# Mutating a helical minibinder against a YCII-related protein

The target is a YCII-related domain-containing protein from Micrococcales, and the sequence used may be just one domain of it.

Target sequence: MEYMLFICTDPSAPAYVAAEDNIGEWVAETRARGVARHGNRLRPVEDATTVTVRAGEVVVSDGPFAETKEWIAGYDILDCTDLDEAIEMASKHPMARFGKIEIRPVWPFDEPVTGEQATGEQATDEQATDEQATGE

The site combines helices, loops and strands. It includes the target's stretch from Y16 to R31, hydrophobic residues such as W71, M95 and F98, and charged ones such as R41, E46 and D76. The binder has 86 residues and three helices.

Starting design: GLEDMSAEELERLLERLAERAAELAVEIDRDENGPRPGMSPDQIALIMLKEIYARGPDSDDPRARLAYQLIERANEVRARLRELAQ

A model of the two together, with the target as the first chain:
């Protein structure tokens, strides 16, 4: 089951300590368990754009849709056995300590009929891909 | 090697490796993305180290290759520290 991890800043979190930033171990473990699917960092909140349409009127504003001191800095999608595994993986992420992580289960539009898989397809790319950050 | 080091020596090595990796991450980010008003170097390191590690060992940027190696070495040091804490 896929879980979205929202990687968020938290002004109340402890100060960053580089030696406690074990992101390399986290990445290696998610790959070794075969749970890593996709993730990326996001541009700073100053680069956000918000769009609404009200009474047929398009409104475009700079910045995030809500003014908050906690904003989304990145995301990961993990395919875990259950929520307990997703919590375990999130708790090992350095941003669980230096920020906060919200876990949201993904809700697919089309679910297979109970007890069968359509055509018995297999994921051929089980290994975490080298999904590069786009901000090179 | 690591097997000859005390826990205290390993912890100091970890601090040095991690601090150097974080410094490189900030430098790479500034060159690739320009200034980030409102973000500290620590916040930049937090978001950048995952991306640098995901680039793998063969990045075109020699600083990113070095940062990758430092992260890998830090992983080894952490593993050794866990063995000693057994």
């Amino acid at each position: 089951m896929e879980y979205m991890l929202f990687i968020c800043t938290d002004p109340s979190a402890p100060a960053y300590v580089a030696a406690e930033d074990n992101i390399g171990e986290w990445v290696a473990e998610t790959r070794a368990r075969g749970v890593a699917r996709h993730g990326n960092r996001l541009r700073p909140v100053e680069d956000a754009t918000t769009v609404t349409v009200r009474a047929g009127e398009v409104v475009v504003s700079d910045g995030p849709f809500a003014e908050t001191k906690e904003w989304i800095a990145g995301y990961d999608i993990l395919d875990c056995t259950d929520l307990d595994e997703a919590i375990e993986m999130a708790s090992k992420h350095p941003m669980a300590r230096f920020g906060k992580i919200e876990i949201r289960p993904v809700w697919p539009f089309d679910e297979p009929v109970t007890g069968e898989q359509a055509t018995g397809e297999q994921a051929t790319d089980e290994q975490a891909t080298d999904e590069q950050a786009t901000g090179e | 090697g690591l097997e000859d080091m005390s826990a205290e020596e390993l912890e100091r090595l970890l601090e040095r490796l991690a601090e150097r990796a974080a410094e490189l991450a900030v430098e790479i980010d500034r060159d690739e993305n320009g200034p980030r008003p409102g973000m500290s170097p620590d916040q930049i390191a937090l978001i950048m180290l995952k991306e640098i590690y995901a680039r793998g060992p063969d990045s075109d940027d020699p600083r990113a290759r070095l940062a990758y190696q430092l992260i890998e070495r830090a992983n080894e040091v952490r593993a050794r520290l866990r063995e000693l804490a057994q």

Nothing here is measured by experiment: structures and binding effects alike are computational predictions. Each mutant is compared with the baseline, the best design up to that point. Mutations always refer to the binder.

## A22Y and R82L

Binder A22 grazes the target's Y16 and A18, while R82 forms a salt bridge with target E25. Predicted affinity after A22Y and R82L stands far below that of the baseline. The model cannot place the mutant confidently, and the paired change leaves the cause open.

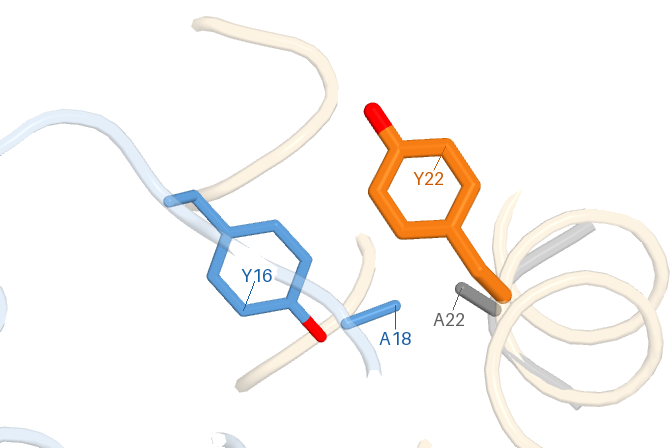
A22Y near target Y16 and A18, with the old side chain gray, the new one orange and target residues blue. Throughout, dashed lines are the polar contacts of just the one model drawn; only those that persist from model to model count as bonds in the text.

## R78V

Binder R78 hydrogen-bonds to the backbone of target A19 and D21 and lies against N22 and E25. If we introduce R78V, the model predicts much looser binding. No reliable pose emerges, probably because valine has neither arginine's reach nor its hydrogen-bond donors.

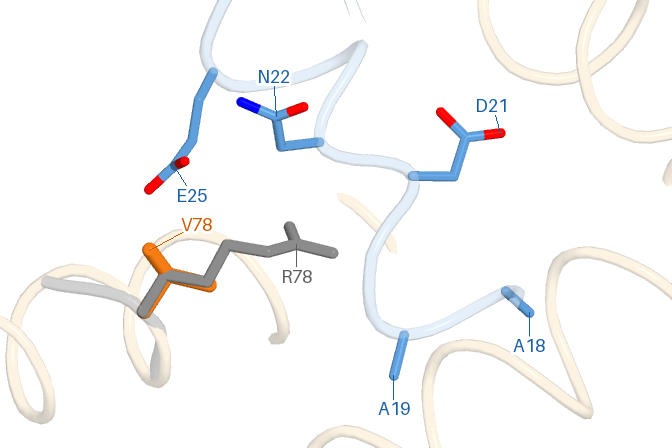
R78V with target A19, D21, N22 and E25.

## A18Y and L46K

Binder A18 touches the target's A18 and A19, and L46 nestles against target Y16, M95 and F98. Predicted binding strength for the A18Y, L46K mutant seems far lower than for the baseline. Its placement is uncertain. A charge in a hydrophobic patch or a ring in a tight space could be responsible.

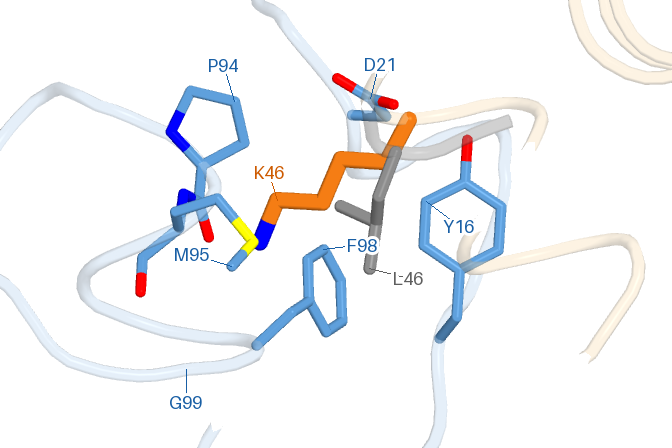
L46K with target Y16, M95 and F98.

## L49E

Binder L49 only brushes target Y16, D21 and I23. Computed affinity after L49E falls far below the baseline's, with no dependable pose. The carboxylate may be repelled by D21 and poorly solvated beside the nonpolar side chains.

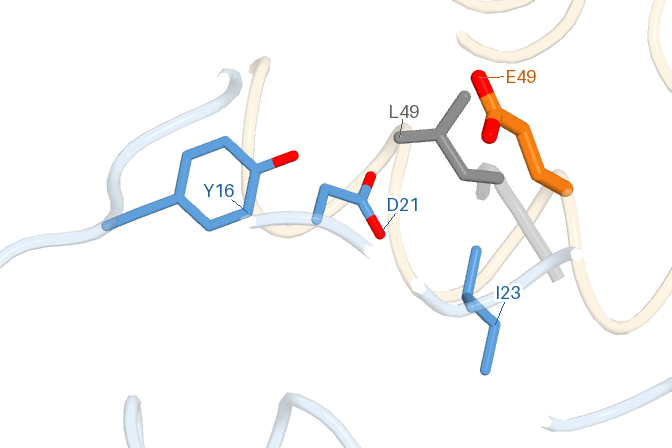
L49E with target Y16, D21 and I23.

## G38S and A54E

Binder G38, in a loop, has no steady partner, and A54 in helix 2 grazes target R31. With G38S and A54E, the model predicts tighter binding, and both enter the baseline. S38 hydrogen-bonds to target E46, while E54 lightly touches V27 and R31. The new bond is a plausible cause, though neither mutation is tested alone.

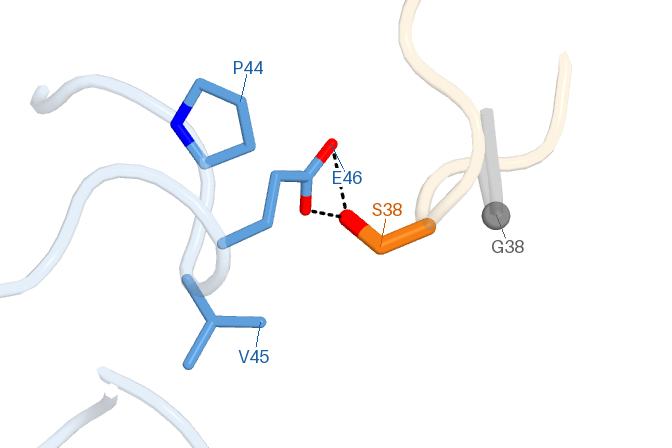
G38S with target P44, V45 and E46.

## A22Y

Binder A22, at the fringe of target Y16 and A18, now changes by itself. Predicted binding strength for A22Y seems far lower than for the baseline. Again no pose is convincing. Tyrosine alone is enough to do the damage, perhaps because the small gap cannot hold a ring.

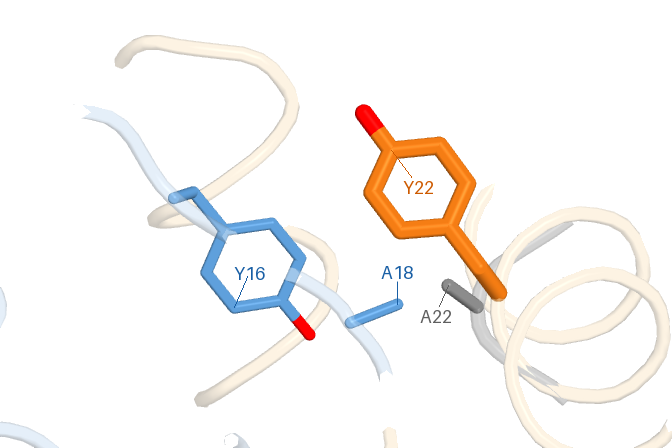
A22Y with target Y16 and A18.

## Q43L and K50Q

Binder Q43 barely reaches target T9 and W71; K50 rests on I23 and V27 and forms a salt bridge with D76. Predicted affinity after Q43L and K50Q stands above the baseline's, so both are kept.

L43 packs against target T9 and W71, and Q50 retains I23 while hydrogen-bonding to D76 and H93. Binder E54 also settles onto target V27. Leucine suits an aromatic neighbour, and an amide can both donate and accept hydrogen bonds, so either mutation may contribute.

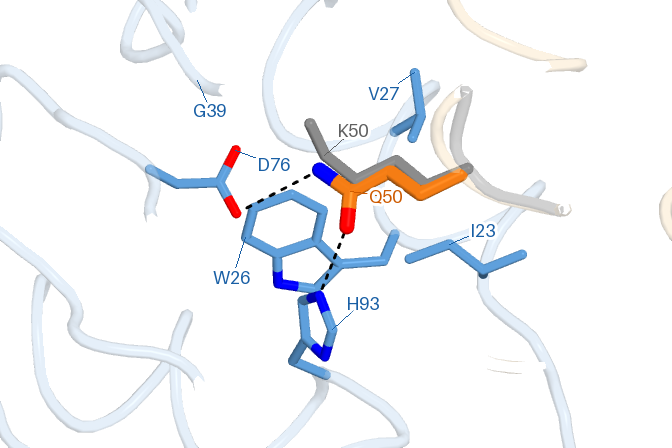
K50Q with target I23, V27, D76 and H93.

## E54F

Binder E54 lies against target V27, near the like charge of D76. If we introduce E54F, predicted binding holds about steady, and glutamate stays. F54 makes a hydrogen bond to target R31 that involves the backbone. Relief from repulsion may be offset by lost V27 packing.

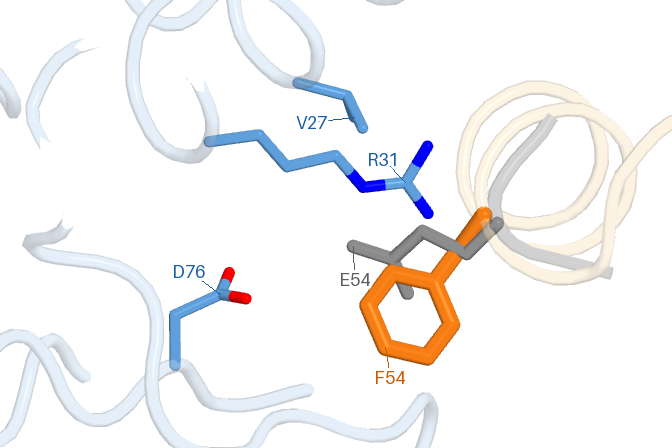
E54F with target V27, R31 and D76.

## L49K and A79W

Binder L49 skims target Y16, D21 and I23, and A79 skims E25. Predicted binding strength for the L49K, A79W mutant seems lower than for the baseline. K49 gains a salt bridge with target D21, while W79 still hardly touches E25. Together with L49E, this suggests that either charge is costly to bury here, although tryptophan may share the blame.

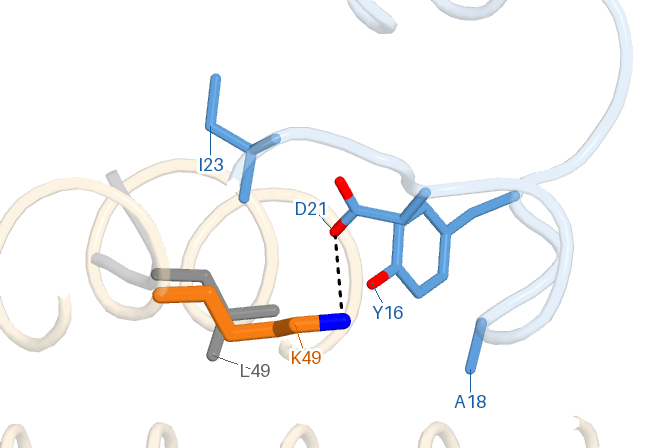
L49K with target Y16, D21 and I23.

## L46Y and N75D

Binder L46 contacts target Y16, M95 and F98, while N75 packs against G24 and E25 and hydrogen-bonds to their backbone. Modelled affinity after L46Y and N75D stands far below the baseline's.

Y46 keeps target M95 but trades Y16 and F98 for I7 and H93, and binder Q50 loses both hydrogen bonds. D75 places a negative charge beside target E25. Both disturbed packing and repulsion are plausible causes.

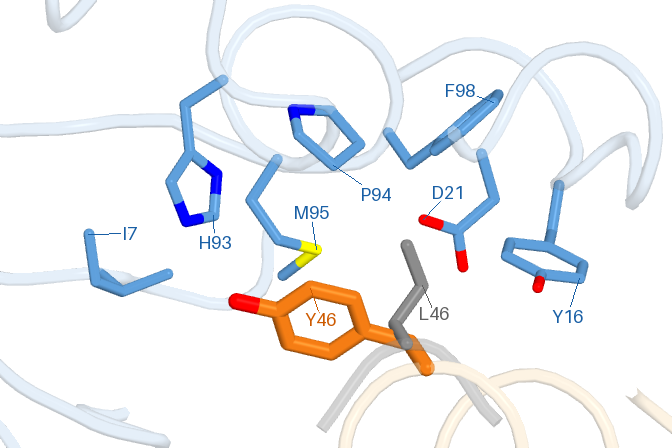
L46Y with target I7, Y16, H93, M95 and F98.

## A18K and R78K

Binder A18 touches target A18, and R78 bonds to the backbone of target A19 and D21. With A18K and R78K, the model predicts much looser binding. K18 reaches the D21 backbone, but K78 merely lies against target E25. As with R78V, the likely loss is arginine's branched set of donors, though K18 could also be at fault.

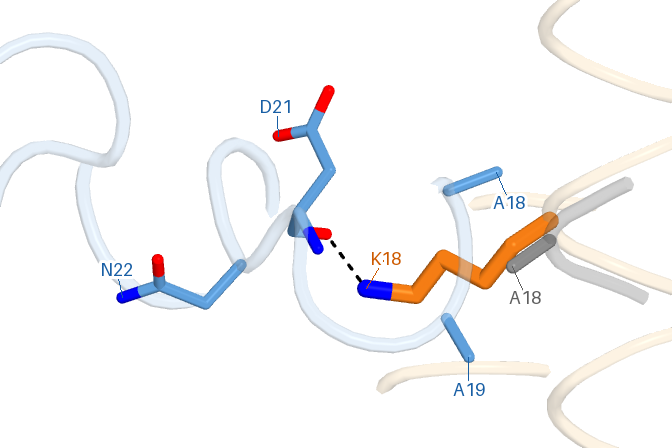
A18K with target A18, A19, D21 and N22.

## A22E and Q50L

Binder A22 borders target Y16 and A18; Q50 touches I23 and bonds to D76 and H93. Predicted binding strength for the A22E, Q50L mutant seems far lower than for the baseline, and no trustworthy pose is found. Glutamate may crowd position 22, and leucine cannot supply glutamine's hydrogen bonds.

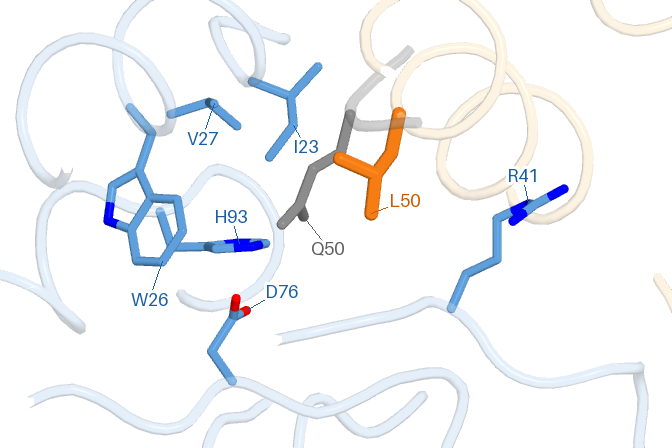
Q50L with target I23, D76 and H93.

## E51A

Binder E51 lies against target R41. Predicted affinity after E51A stands above the baseline's, and alanine is carried forward. A51 scarcely touches R41, while binder S38 now packs against target W71. The contacts do not readily explain why removing an acid beside an arginine helps.

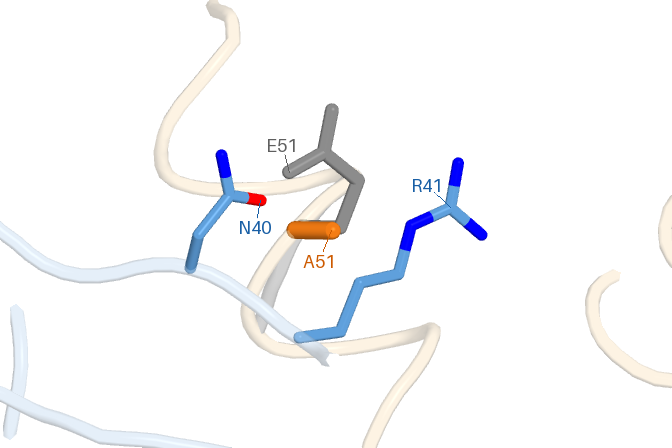
E51A with target N40 and R41.

## Q50V

Binder Q50 packs against target I23 and hydrogen-bonds to D76 and H93. If we introduce Q50V, we can expect much looser binding. Valine keeps the I23 contact but loses both bonds. This single change suggests that the polar tip matters, consistent with the Q50L mutant and with lysine's earlier salt bridge.

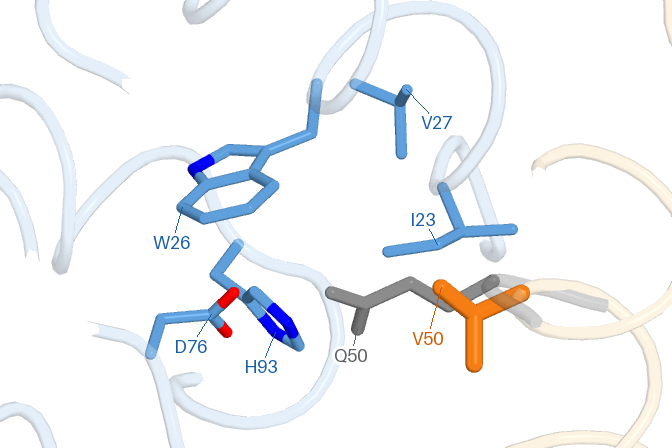
Q50V with target I23, D76 and H93.

## N75T

Binder N75 bonds to the backbone of target G24 and E25. Predicted binding strength for N75T seems level with the baseline, which is retained. T75 touches and hydrogen-bonds to E25, and binder R78 gains a salt bridge with the same residue. Another small, neutral donor apparently serves as well.

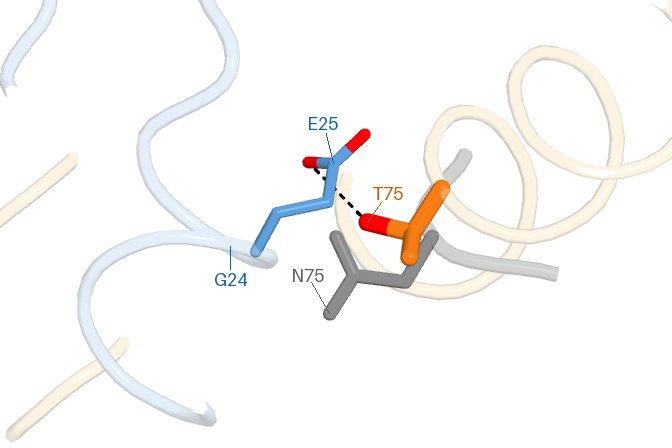
N75T with target G24 and E25.

## E32V

Binder E32, in helix 1, has no lasting contact with the target. Computed affinity after E32V stands about level with the baseline's, and the mutation is not kept. Valine finds no partner either, as befits a position outside the interface.

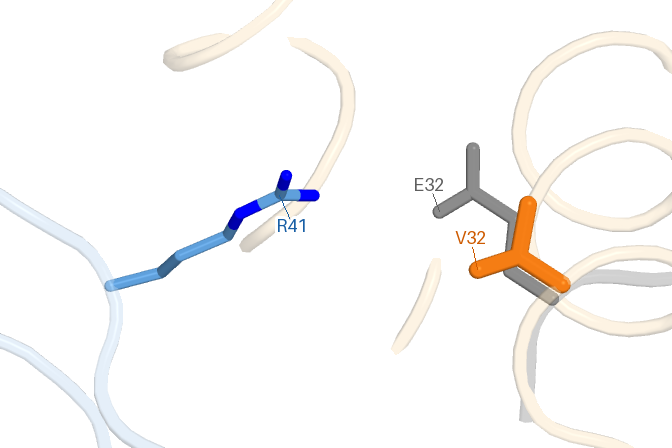
E32V with target R41.

## R82S

Binder R82 forms a salt bridge with target E25. With R82S, predicted binding stays about the same, and arginine remains. Serine makes no steady contact, while binder E54 gains a salt bridge with target R31. The E25 bridge appears dispensable, perhaps because water competes for it or other contacts compensate.

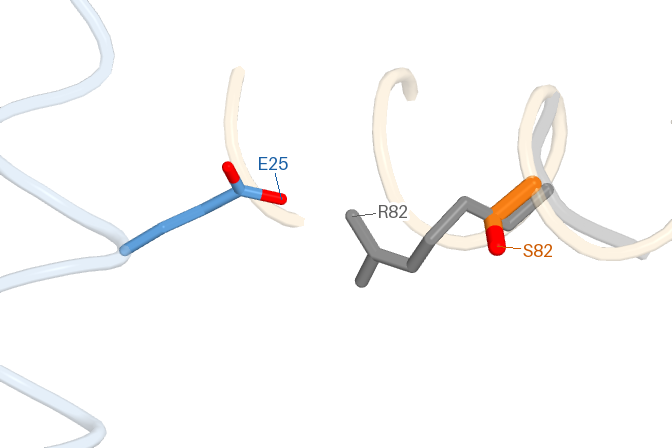
R82S with target E25.

## L46R and M48A

Binder L46 sits against target Y16, M95 and F98, and M48 against R41. Predicted binding strength for the L46R, M48A mutant seems far lower than for the baseline.

R46 touches target Y16, I23 and M95 but loses F98, and A48 hardly reaches R41. Binder N33, R36 and S38 also lose contacts. A charge probably suits the hydrophobic patch poorly, but the loss of methionine may count too.

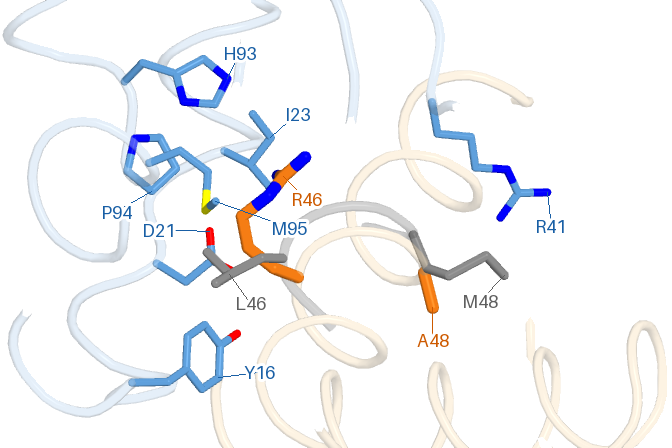
L46R and M48A with target Y16, I23, R41 and M95.

## What the target asks of a binder

The best design carries G38S, Q43L, K50Q, E51A and A54E. Its modelled interface is confident, and its predicted binding is far better than that of the starting design.

Final design: GLEDMSAEELERLLERLAERAAELAVEIDRDENGPRPSMSPDLIALIMLQAIYERGPDSDDPRARLAYQLIERANEVRARLRELAQ

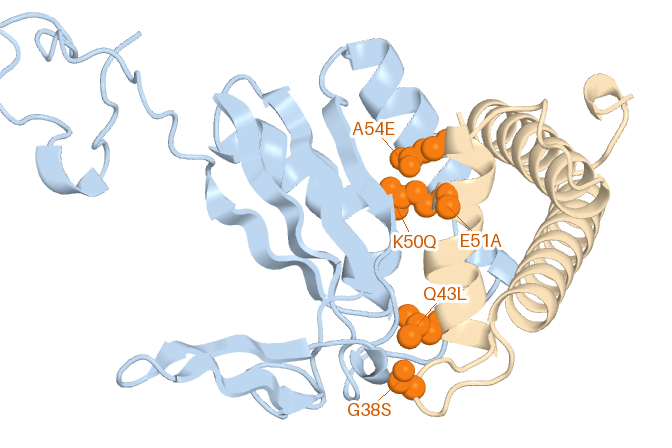
The final complex, with the target pale blue, the binder pale orange and side chains that differ from the start as orange spheres.

The predictions favor a helix 2 that combines nonpolar packing with a well-placed polar group. Binder L43 meets target T9 and W71, L46 meets Y16, M95 and F98, and Q50 bonds to D76 and H93. Every replacement of L46 fares badly, though each comes with a second mutation. Binder Y53 covers target G24 and V27 but is never varied.

Around this core, they favor arginine at binder position 78 to grip the target backbone, a small neutral donor at 75, and alanine at 22 and 51. Serine at 38, which bonds to target E46, arrives in a favorable pair. Positions 32, 54 and 82 tolerate the substitutions tried.

The changes to avoid, on these predictions, are bulk at binder position 22, a purely nonpolar residue at 50, an acid at 49, and the loss of R78. Paired mutants also caution against a charge or tyrosine at 46, lysine at 49, and an acid at 75 beside target E25.